The site on this target, an immunoglobulin-like domain-containing protein from Listeria seeligeri, poses a problem of mixed chemistry. Acidic and amide side chains lie beside valines, cysteines and tyrosines, so a binder has to cover greasy surface while replacing the hydrogen bonds to water that it strips from the polar groups. All structures and outcomes here are predictions from a structural model, plausible but never checked by experiment.

Target: MTTGTVLLDNRVATKLTANIYNLASDQTVSRQAGTDIACVKIYVNGELKRQTNVVDGAYGIYAKDVTTKVSDEVVIVGYSSQGYECNCVIVPVSNEV

Starting antibody Fv: VH: EVQLVESGGGLVQPGGSLRLSCAASGFYFSNFDMVWVRQAPGKGLEWVAFISYDGSEKYYADTMKGRFTISRDNSKNTLYLQMNSLRAEDTAVYYCTRISFVNRTLDVWGQGTLVTVSS VL: DIQMTQSPSSLSASVGDRVTITCSASSSVDDVYWYQQKPGKSPKPWIYRTSKLQSGVPSRFSGSGSGTDFTLTISSLQPEDFATYYCQHNDGYTYTFGQGTKVEIK

A model of the two together, with the target as the first chain:
Amino acid sequence: MTTGTVLLDNRVATKLTANIYNLASDQTVSRQAGTDIACVKIYVNGELKRQTNVVDGAYGIYAKDVTTKVSDEVVIVGYSSQGYECNCVIVPVSNEV
Amino acid sequence: EVQLVESGGGLVQPGGSLRLSCAASGFYFSNFDMVWVRQAPGKGLEWVAFISYDGSEKYYADTMKGRFTISRDNSKNTLYLQMNSLRAEDTAVYYCTRISFVNRTLDVWGQGTLVTVSS
Amino acid sequence: DIQMTQSPSSLSASVGDRVTITCSASSSVDDVYWYQQKPGKSPKPWIYRTSKLQSGVPSRFSGSGSGTDFTLTISSLQPEDFATYYCQHNDGYTYTFGQGTKVEIK
Repeated sequence: MTTGTVLLDNRVATKLTANIYNLASDQTVSRQAGTDIACVKIYVNGELKRQTNVVDGAYGIYAKDVTTKVSDEVVIVGYSSQGYECNCVIVPVSNEV
Repeated sequence: EVQLVESGGGLVQPGGSLRLSCAASGFYFSNFDMVWVRQAPGKGLEWVAFISYDGSEKYYADTMKGRFTISRDNSKNTLYLQMNSLRAEDTAVYYCTRISFVNRTLDVWGQGTLVTVSS
Repeated sequence: DIQMTQSPSSLSASVGDRVTITCSASSSVDDVYWYQQKPGKSPKPWIYRTSKLQSGVPSRFSGSGSGTDFTLTISSLQPEDFATYYCQHNDGYTYTFGQGTKVEIK
């Protein structure tokens, strides 16, 4: 079992995490993406703002110009290499000096 | 392409039961919350039930509570609606639909399956 | 539960007309959502979060409102706009639709 084909849990393969985004100090939303996620997109208040590729299970997406208020609803959505919607994560927005 | 296909509708007598199925493809079904909505002939849309992506949360419209059960089998990419104690007013087209990750709209709908409850 | 009431239930209008549909909530809500449905077809998302157009929705559509009173407006009605429009509220878990407004050719 451990030396042959490993059957991955779909939740592991579509894992998607994000940092808390602090308006005062952060410029990037980043963290981990599972093996089935080839790219991520950042949406602010339902509107697509930017995308980036996943590299070595990780992503970083510049956000300073797209979210400016604690009340912004920021979501990272992961997509497979075939373009299938895989998973999402809500990005908490804070403003702590 | 993203698709939802409902099945299992048909003619049933009052007091009867029916199970609807919805086959999903083109997206990672196991990560999406899902909804059933119905529409009586010539009438408006009426929400029926909600189920979370993992099946841990379920909510029903008051008129269906206790009679209808929403469920899902993520290994089969299939959503279900078990309908019991059917009444004439349950006659409708039943749609399955999914909740968008980004704006909470019901963004993908199936074509619907007709349930007719008649003596 | 929140109740959503649309007005009018139906209207007849000509191509080029300005059309306004209203949606009233029984108590204050943060946002409403709008869906378009043509006969024999499934509904389509149309406007989200009160005023934001879904991708592909023509700019002649607009949404506005707050509290309990919301509107969908079509600035210059086109042949493809004849449909039934539904407003909707949700809290992420439970959903309520208005009864619909049918827009018909004069």

Numbering is sequential along each chain, rather than following an antibody scheme. Binder residues are marked VH or VL, and each mutant is compared with the parent, the best design so far.

At the start, VH Tyr28 and Asn31 in CDR-H1 meet the target around Thr14 and the stretch from Tyr84 to Asn87. In CDR-H3, VH Arg98 pairs with target Glu85 and VH Phe101 covers Val77 and Cys86 to Cys88. VL Tyr48 and Arg49 hold the target's Asn45–Gly46 loop.

VH G26S/R98Y with VL Y48I is predicted to be deleterious. VH Tyr98 cannot replace the arginine's salt bridge to target Glu85, and in the VL framework Ile48 loses the tyrosine's hydrogen bond to the target's Gly46 backbone. VH Ser26 finds no partner, and the pose shifts.

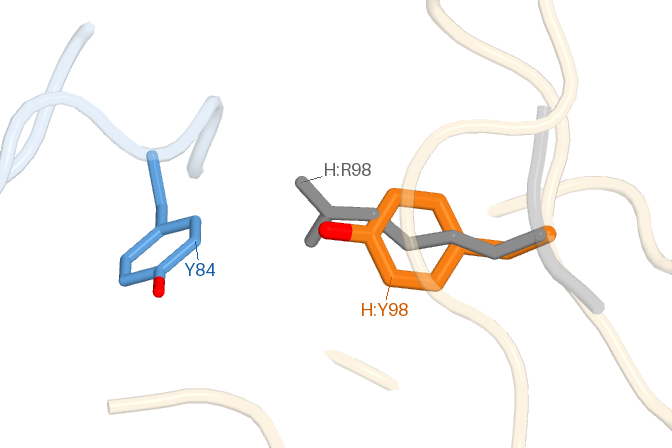
VH R98Y near target Tyr84, with the old binder laid onto the new pose; in close-ups the old side chain is gray, the new one orange and target residues blue. These views use one predicted model apiece and draw its polar contacts as dashes; only those that persist from model to model count as bonds in the text.

VH N31A/F32R with VL R49V comes out behind in the prediction. VH Arg32 gains a salt bridge to target Glu85, but VH Ala31 cannot make the asparagine's hydrogen bonds to Thr14 and the Cys86 backbone. VL Val49 also gives up target Asn45 and Glu73. The new ion pair apparently does not repay these losses.

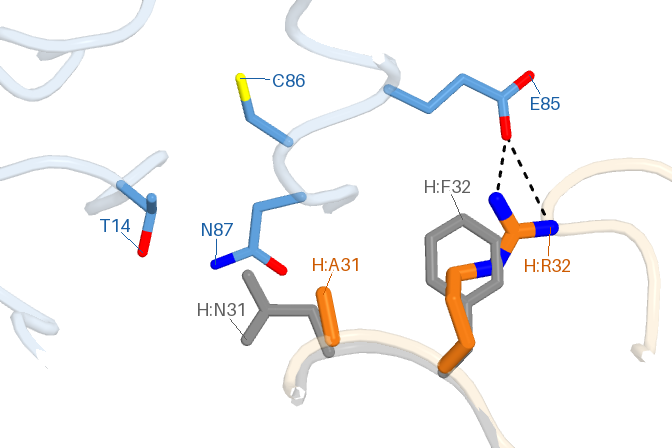
VH N31A/F32R with target Thr14, Glu85, Cys86 and Asn87.

With VH G26A/F32L, computed binding goes down sharply. VH Leu32 loses the phenylalanine's packing on target Glu85, while VH Ala26 only grazes the surface around Asp36. VH Phe101 also leaves target Val77, so the cost may extend beyond CDR-H1.

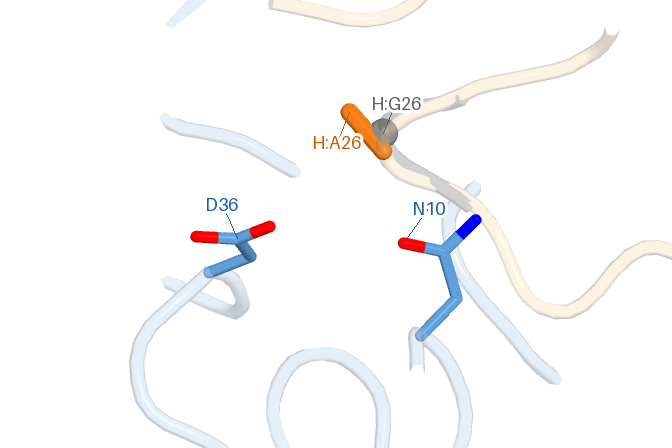
VH G26A near target Asn10 and Asp36, with the old binder laid onto the new pose.

VH F32A/F101W underperforms in silico. VH Trp101 covers the same patch as the phenylalanine and extends to target Glu85, which VH Ala32 no longer reaches. The larger ring may fail to make up for the missing one, or may carry a cost of its own.

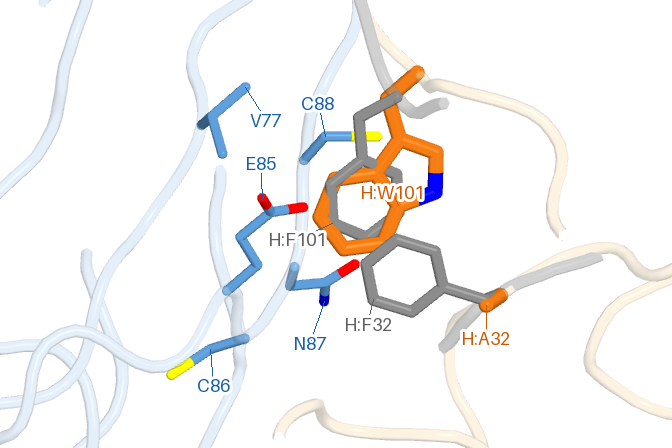
VH F32A/F101W with target Val77 and Glu85 to Cys88.

For VH S30R with VL K52L, predicted affinity is higher, and this mutant becomes the parent. VH Arg30 brushes target Asn10 and Arg11, where serine had no lasting contact. VL Leu52, like the lysine, only skims target Asn45. The pose shifts and VH Phe101 adds packing on target Glu85, which may matter more than either light touch.

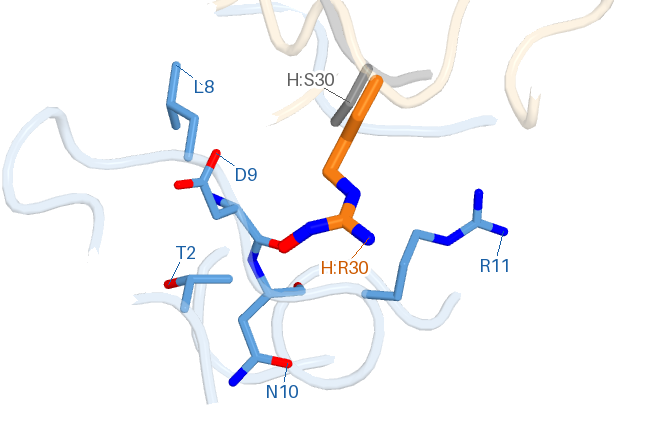
VH S30R with target Leu8 to Arg11.

VH Y28N/R30Y with VL Y48L falls far behind in the prediction. VH Tyr28 had packed among target Thr14, Asp36 and Tyr84 to Cys86, hydrogen-bonding to Asp36. The smaller asparagine sits by Cys86 and Asn87 in a shifted pose, and VH Asn31 loses its hydrogen bonds. Neither VH Tyr30 nor VL Leu48 holds on to the target.

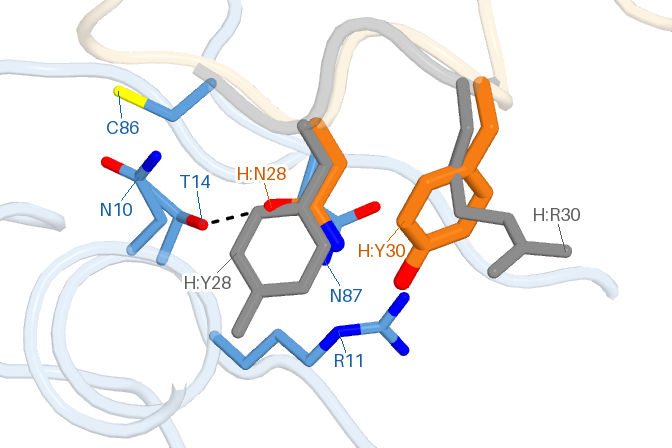
VH Y28N/R30Y near target Asn10, Thr14, Cys86 and Asn87, with the old binder laid onto the new pose.

VH R30M/R98Y is predicted to be strongly deleterious. VH Met30 packs on target Arg11, but VH Tyr98 again forfeits the salt bridge to Glu85. Other CDR-H3 residues hydrogen-bond to that glutamate as the pose shifts, though neutral donors are probably a poor substitute for a counter-charge.

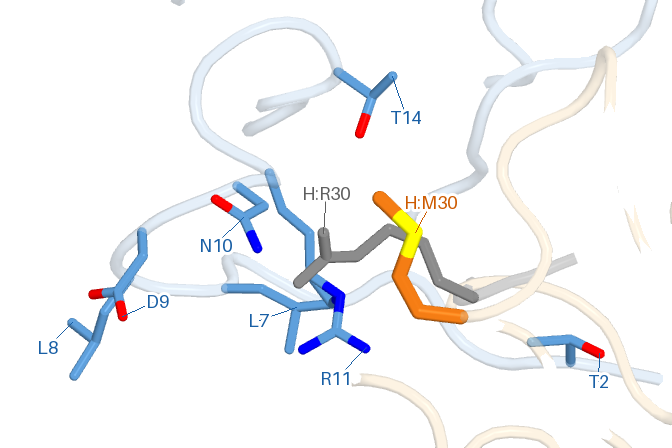
VH R30M with target Asn10, Arg11 and Thr14.

VH G26R with VL R49Y/L52R outperforms in silico and is carried forward. VH Arg26 packs on target Tyr84, which glycine hardly reached, and VL Arg52 packs on Asn45. In CDR-L2, VL Tyr49 keeps the packing on target Asn45 and trades the salt bridge to Glu73 for a hydrogen bond, while VH Arg104 takes over the ion pair. The gain may come from added packing with Glu73 still compensated.

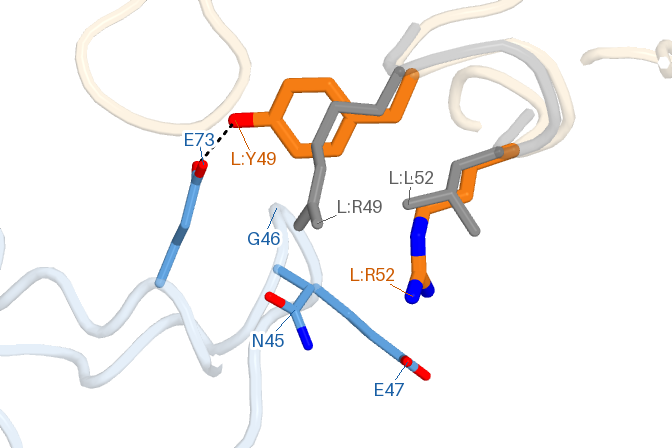
VL R49Y/L52R with target Asn45, Gly46, Glu47 and Glu73.

VH Y53K with VL D31E is predicted to be beneficial and gives the next parent. VH Lys53 in CDR-H2 just reaches target Asn87, unlike the tyrosine, and position 31 in CDR-L1 makes no lasting contact as either acid. These contacts do not explain the gain.

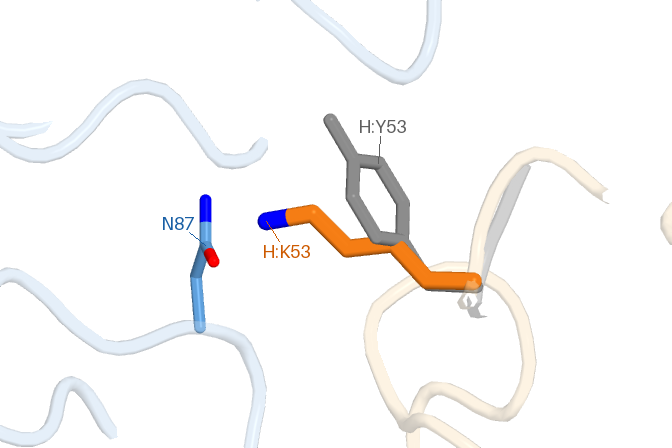
VH Y53K beside target Asn87.

VH F32Y with VL Y48S sends computed binding steeply down. The new hydroxyl of VH Tyr32 hydrogen-bonds to target Glu85, but VL Ser48 loses both the packing and the hydrogen bond at Gly46, presumably because it is too short. VH Arg26 and Tyr28 also come off target Tyr84.

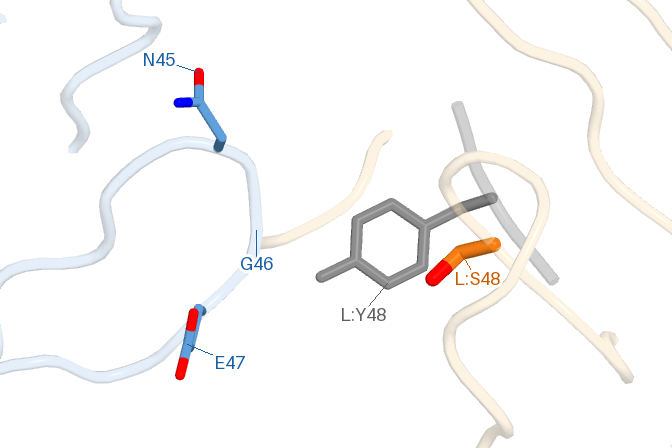
VL Y48S with target Asn45, Gly46 and Glu47.

For VH Y28G with VL Y48L, predicted affinity is much lower. VH Gly28 keeps the backbone hydrogen bond to target Glu85 but none of the ring's contacts, and VL Leu48 lets go of Gly46. The backbone bond apparently cannot make up for losing both tyrosines.

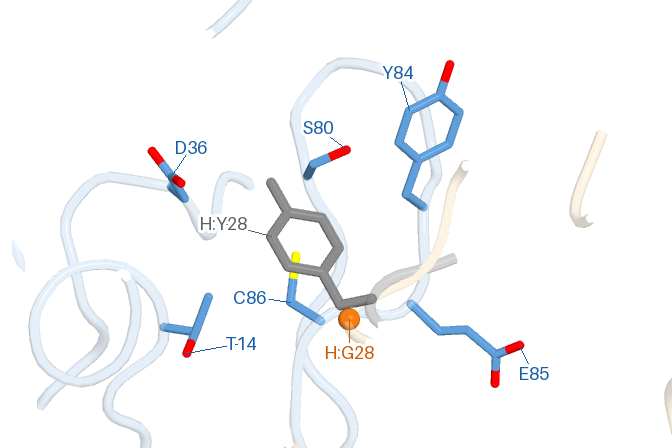
VH Y28G with target Thr14, Asp36 and Tyr84 to Cys86.

VH V102Y with VL Y49D underperforms badly in silico. VH Tyr102 still packs on target Tyr43 but loses the valine's contact with Gly46. VL Asp49 leaves target Asn45 and Glu73, and a carboxylate is an unlikely partner for that glutamate. The pose shifts, pulling CDR-H1 off target Tyr84.

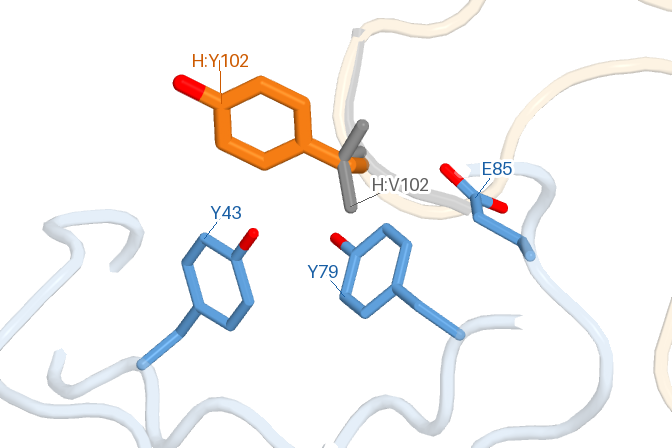
VH V102Y near target Tyr43 and Glu85, with the old binder laid onto the new pose.

VH Y28R/V102F with VL Y49K comes out far behind in the prediction. In a shifted pose, VH Arg28 lies on target Arg11 and Asn87, giving up the tyrosine's contact with Asp36. VH Phe102 keeps target Tyr43 but not Gly46. VL Lys49 has no lasting contact, so positive charge alone does not seem enough to engage target Glu73.

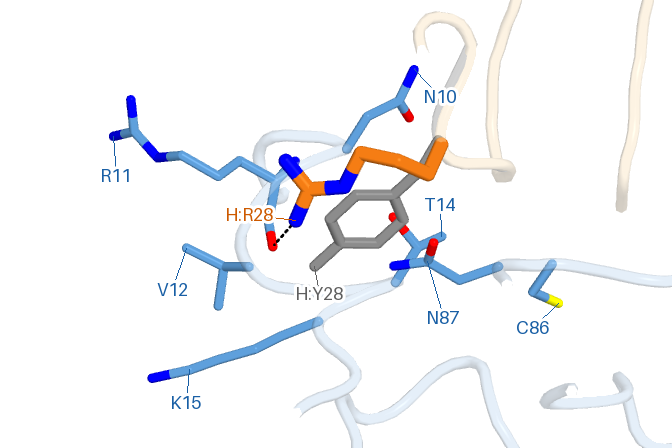
VH Y28R near target Arg11, Cys86 and Asn87, with the old binder laid onto the new pose.

With VH F27W/R98K, computed binding drops a long way. VH Lys98 preserves the salt bridge to target Glu85. VH Trp27 packs on target Ala13, whereas the phenylalanine lightly touched Tyr84 and Glu85, and neighboring VH Tyr28 loses Tyr84 and its hydrogen bond to Asp36. The bulkier ring may unseat CDR-H1, though the lysine could contribute.

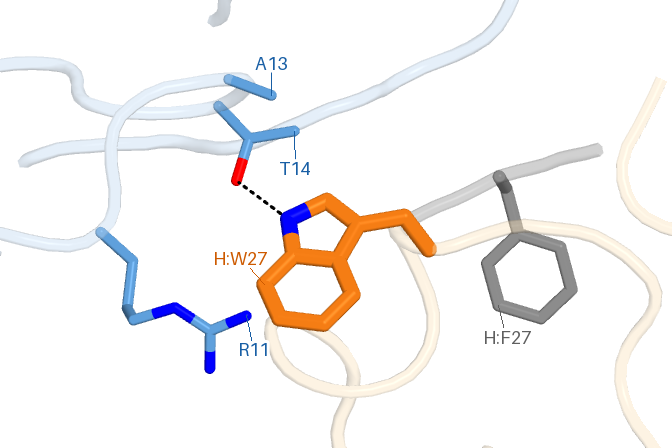
VH F27W near target Arg11, Ala13 and Thr14, with the old binder laid onto the new pose.

VH Y28A with VL Y48F is predicted to be highly deleterious. VH Ala28 retains only the backbone bond to target Glu85 and packing on Cys86. VL Phe48 still covers target Gly46 but has no hydroxyl to bond with its backbone. A new salt bridge from VL Arg52 to target Glu47 does not rescue the mutant.

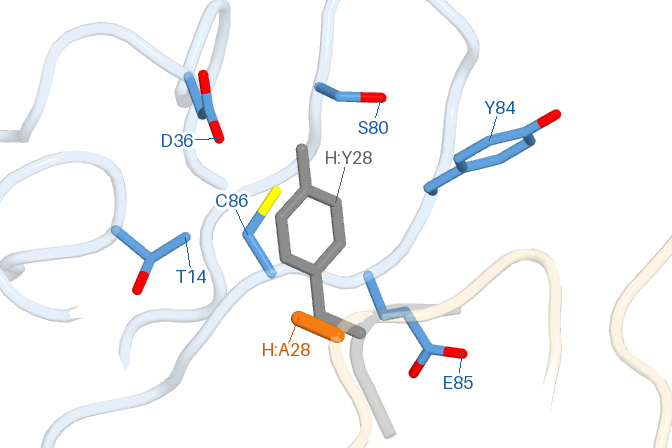
VH Y28A with target Thr14, Asp36 and Tyr84 to Cys86.

Predicted affinity for VH F27M/D54Q with VL Y48K is far lower. VL Lys48 loses the tyrosine's hold on target Gly46, and VH position 54 stays out of contact. VH Met27 drifts toward target Leu8 while VH Tyr28 comes off Glu85, again suggesting that position 27 helps place CDR-H1.

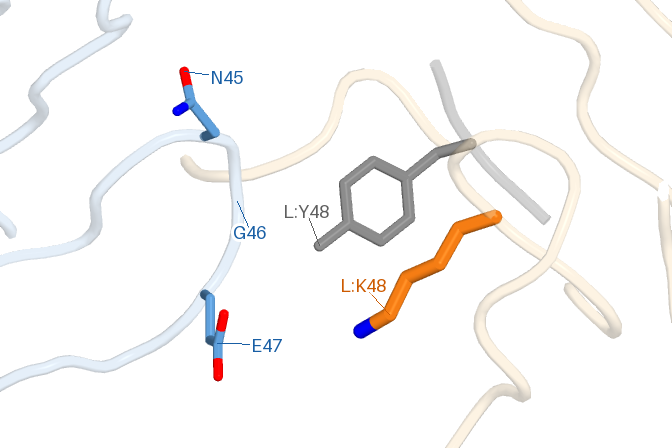
VL Y48K with target Asn45, Gly46 and Glu47.

VH R26Q/F101Y comes out behind in the prediction. VH Gln26 packs on target Tyr84 as the arginine did, and VH Tyr101 keeps Val77, Asn87 and Cys88 but loses Cys86. A hydroxyl may suit this largely nonpolar patch poorly, or the lost charge at VH position 26 may matter.

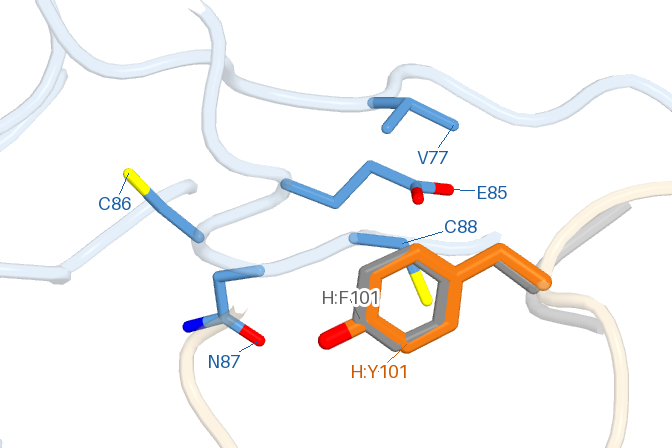
VH F101Y with target Val77 and Glu85 to Cys88.

VH F32I/N103G underperforms by a wide margin in silico. VH Ile32 loses the ring's packing on target Glu85, and VH Gly103 gives up a faint contact with Gly46. VH Tyr28 also detaches from Glu85, so the flat ring at position 32 may support its neighbors.

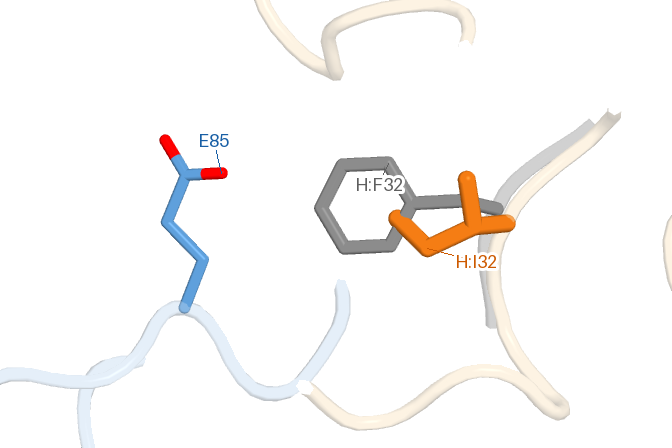
VH F32I beside target Glu85.

The best design overall carries VH G26R/S30R/Y53K and VL D31E/R49Y/K52R. Its computed binding is far better than that of the starting Fv, and its interface is predicted with confidence. In this model VH Arg30 hydrogen-bonds to target Asn10.

Final design: VH: EVQLVESGGGLVQPGGSLRLSCAASRFYFRNFDMVWVRQAPGKGLEWVAFISKDGSEKYYADTMKGRFTISRDNSKNTLYLQMNSLRAEDTAVYYCTRISFVNRTLDVWGQGTLVTVSS VL: DIQMTQSPSSLSASVGDRVTITCSASSSVDEVYWYQQKPGKSPKPWIYYTSRLQSGVPSRFSGSGSGTDFTLTISSLQPEDFATYYCQHNDGYTYTFGQGTKVEIK

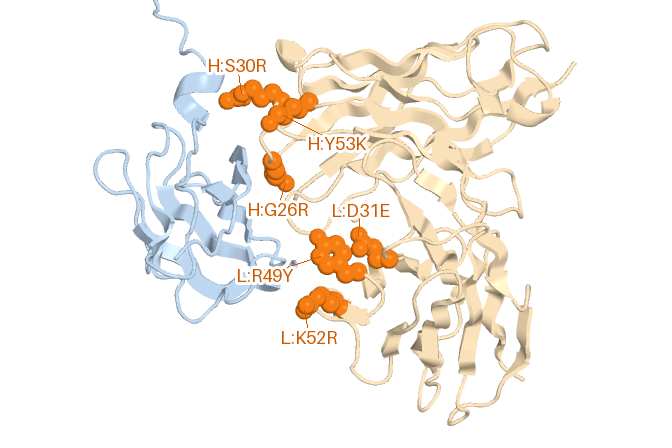
The whole final complex, with the target pale blue, the binder pale orange and side chains that differ from the start as orange spheres.

Since every mutant combines changes, individual preferences are inferences. The predictions favor a CDR-H1 built around VH Tyr28, whose ring packs by target Tyr84 to Cys86 and which hydrogen-bonds to Asp36. VH Asn31 supplies an amide for target Thr14 and the Cys86 backbone, and VH Phe27 appears to position the loop. Target Glu85 is best served by a counter-charge from VH Arg98 and a plain ring from VH Phe32. The strand surface favors nonpolar side chains, with VH Phe101 over target Val77 and Cys88 and the compact VH Val102 against Tyr43.

At the target's Asn45–Gly46 loop, the predictions favor tyrosines at VL 48 and 49, which both pack and hydrogen-bond, with VH Arg104 balancing target Glu73. The gains come with changes at the rim, including long arginines at VH 26, VH 30 and VL 52. The predictions argue against replacing VH Tyr28, VH Phe32 or VL Tyr48, removing the charge at VH 98, enlarging VH 101 or 102, and putting valine, aspartate or lysine at VL 49.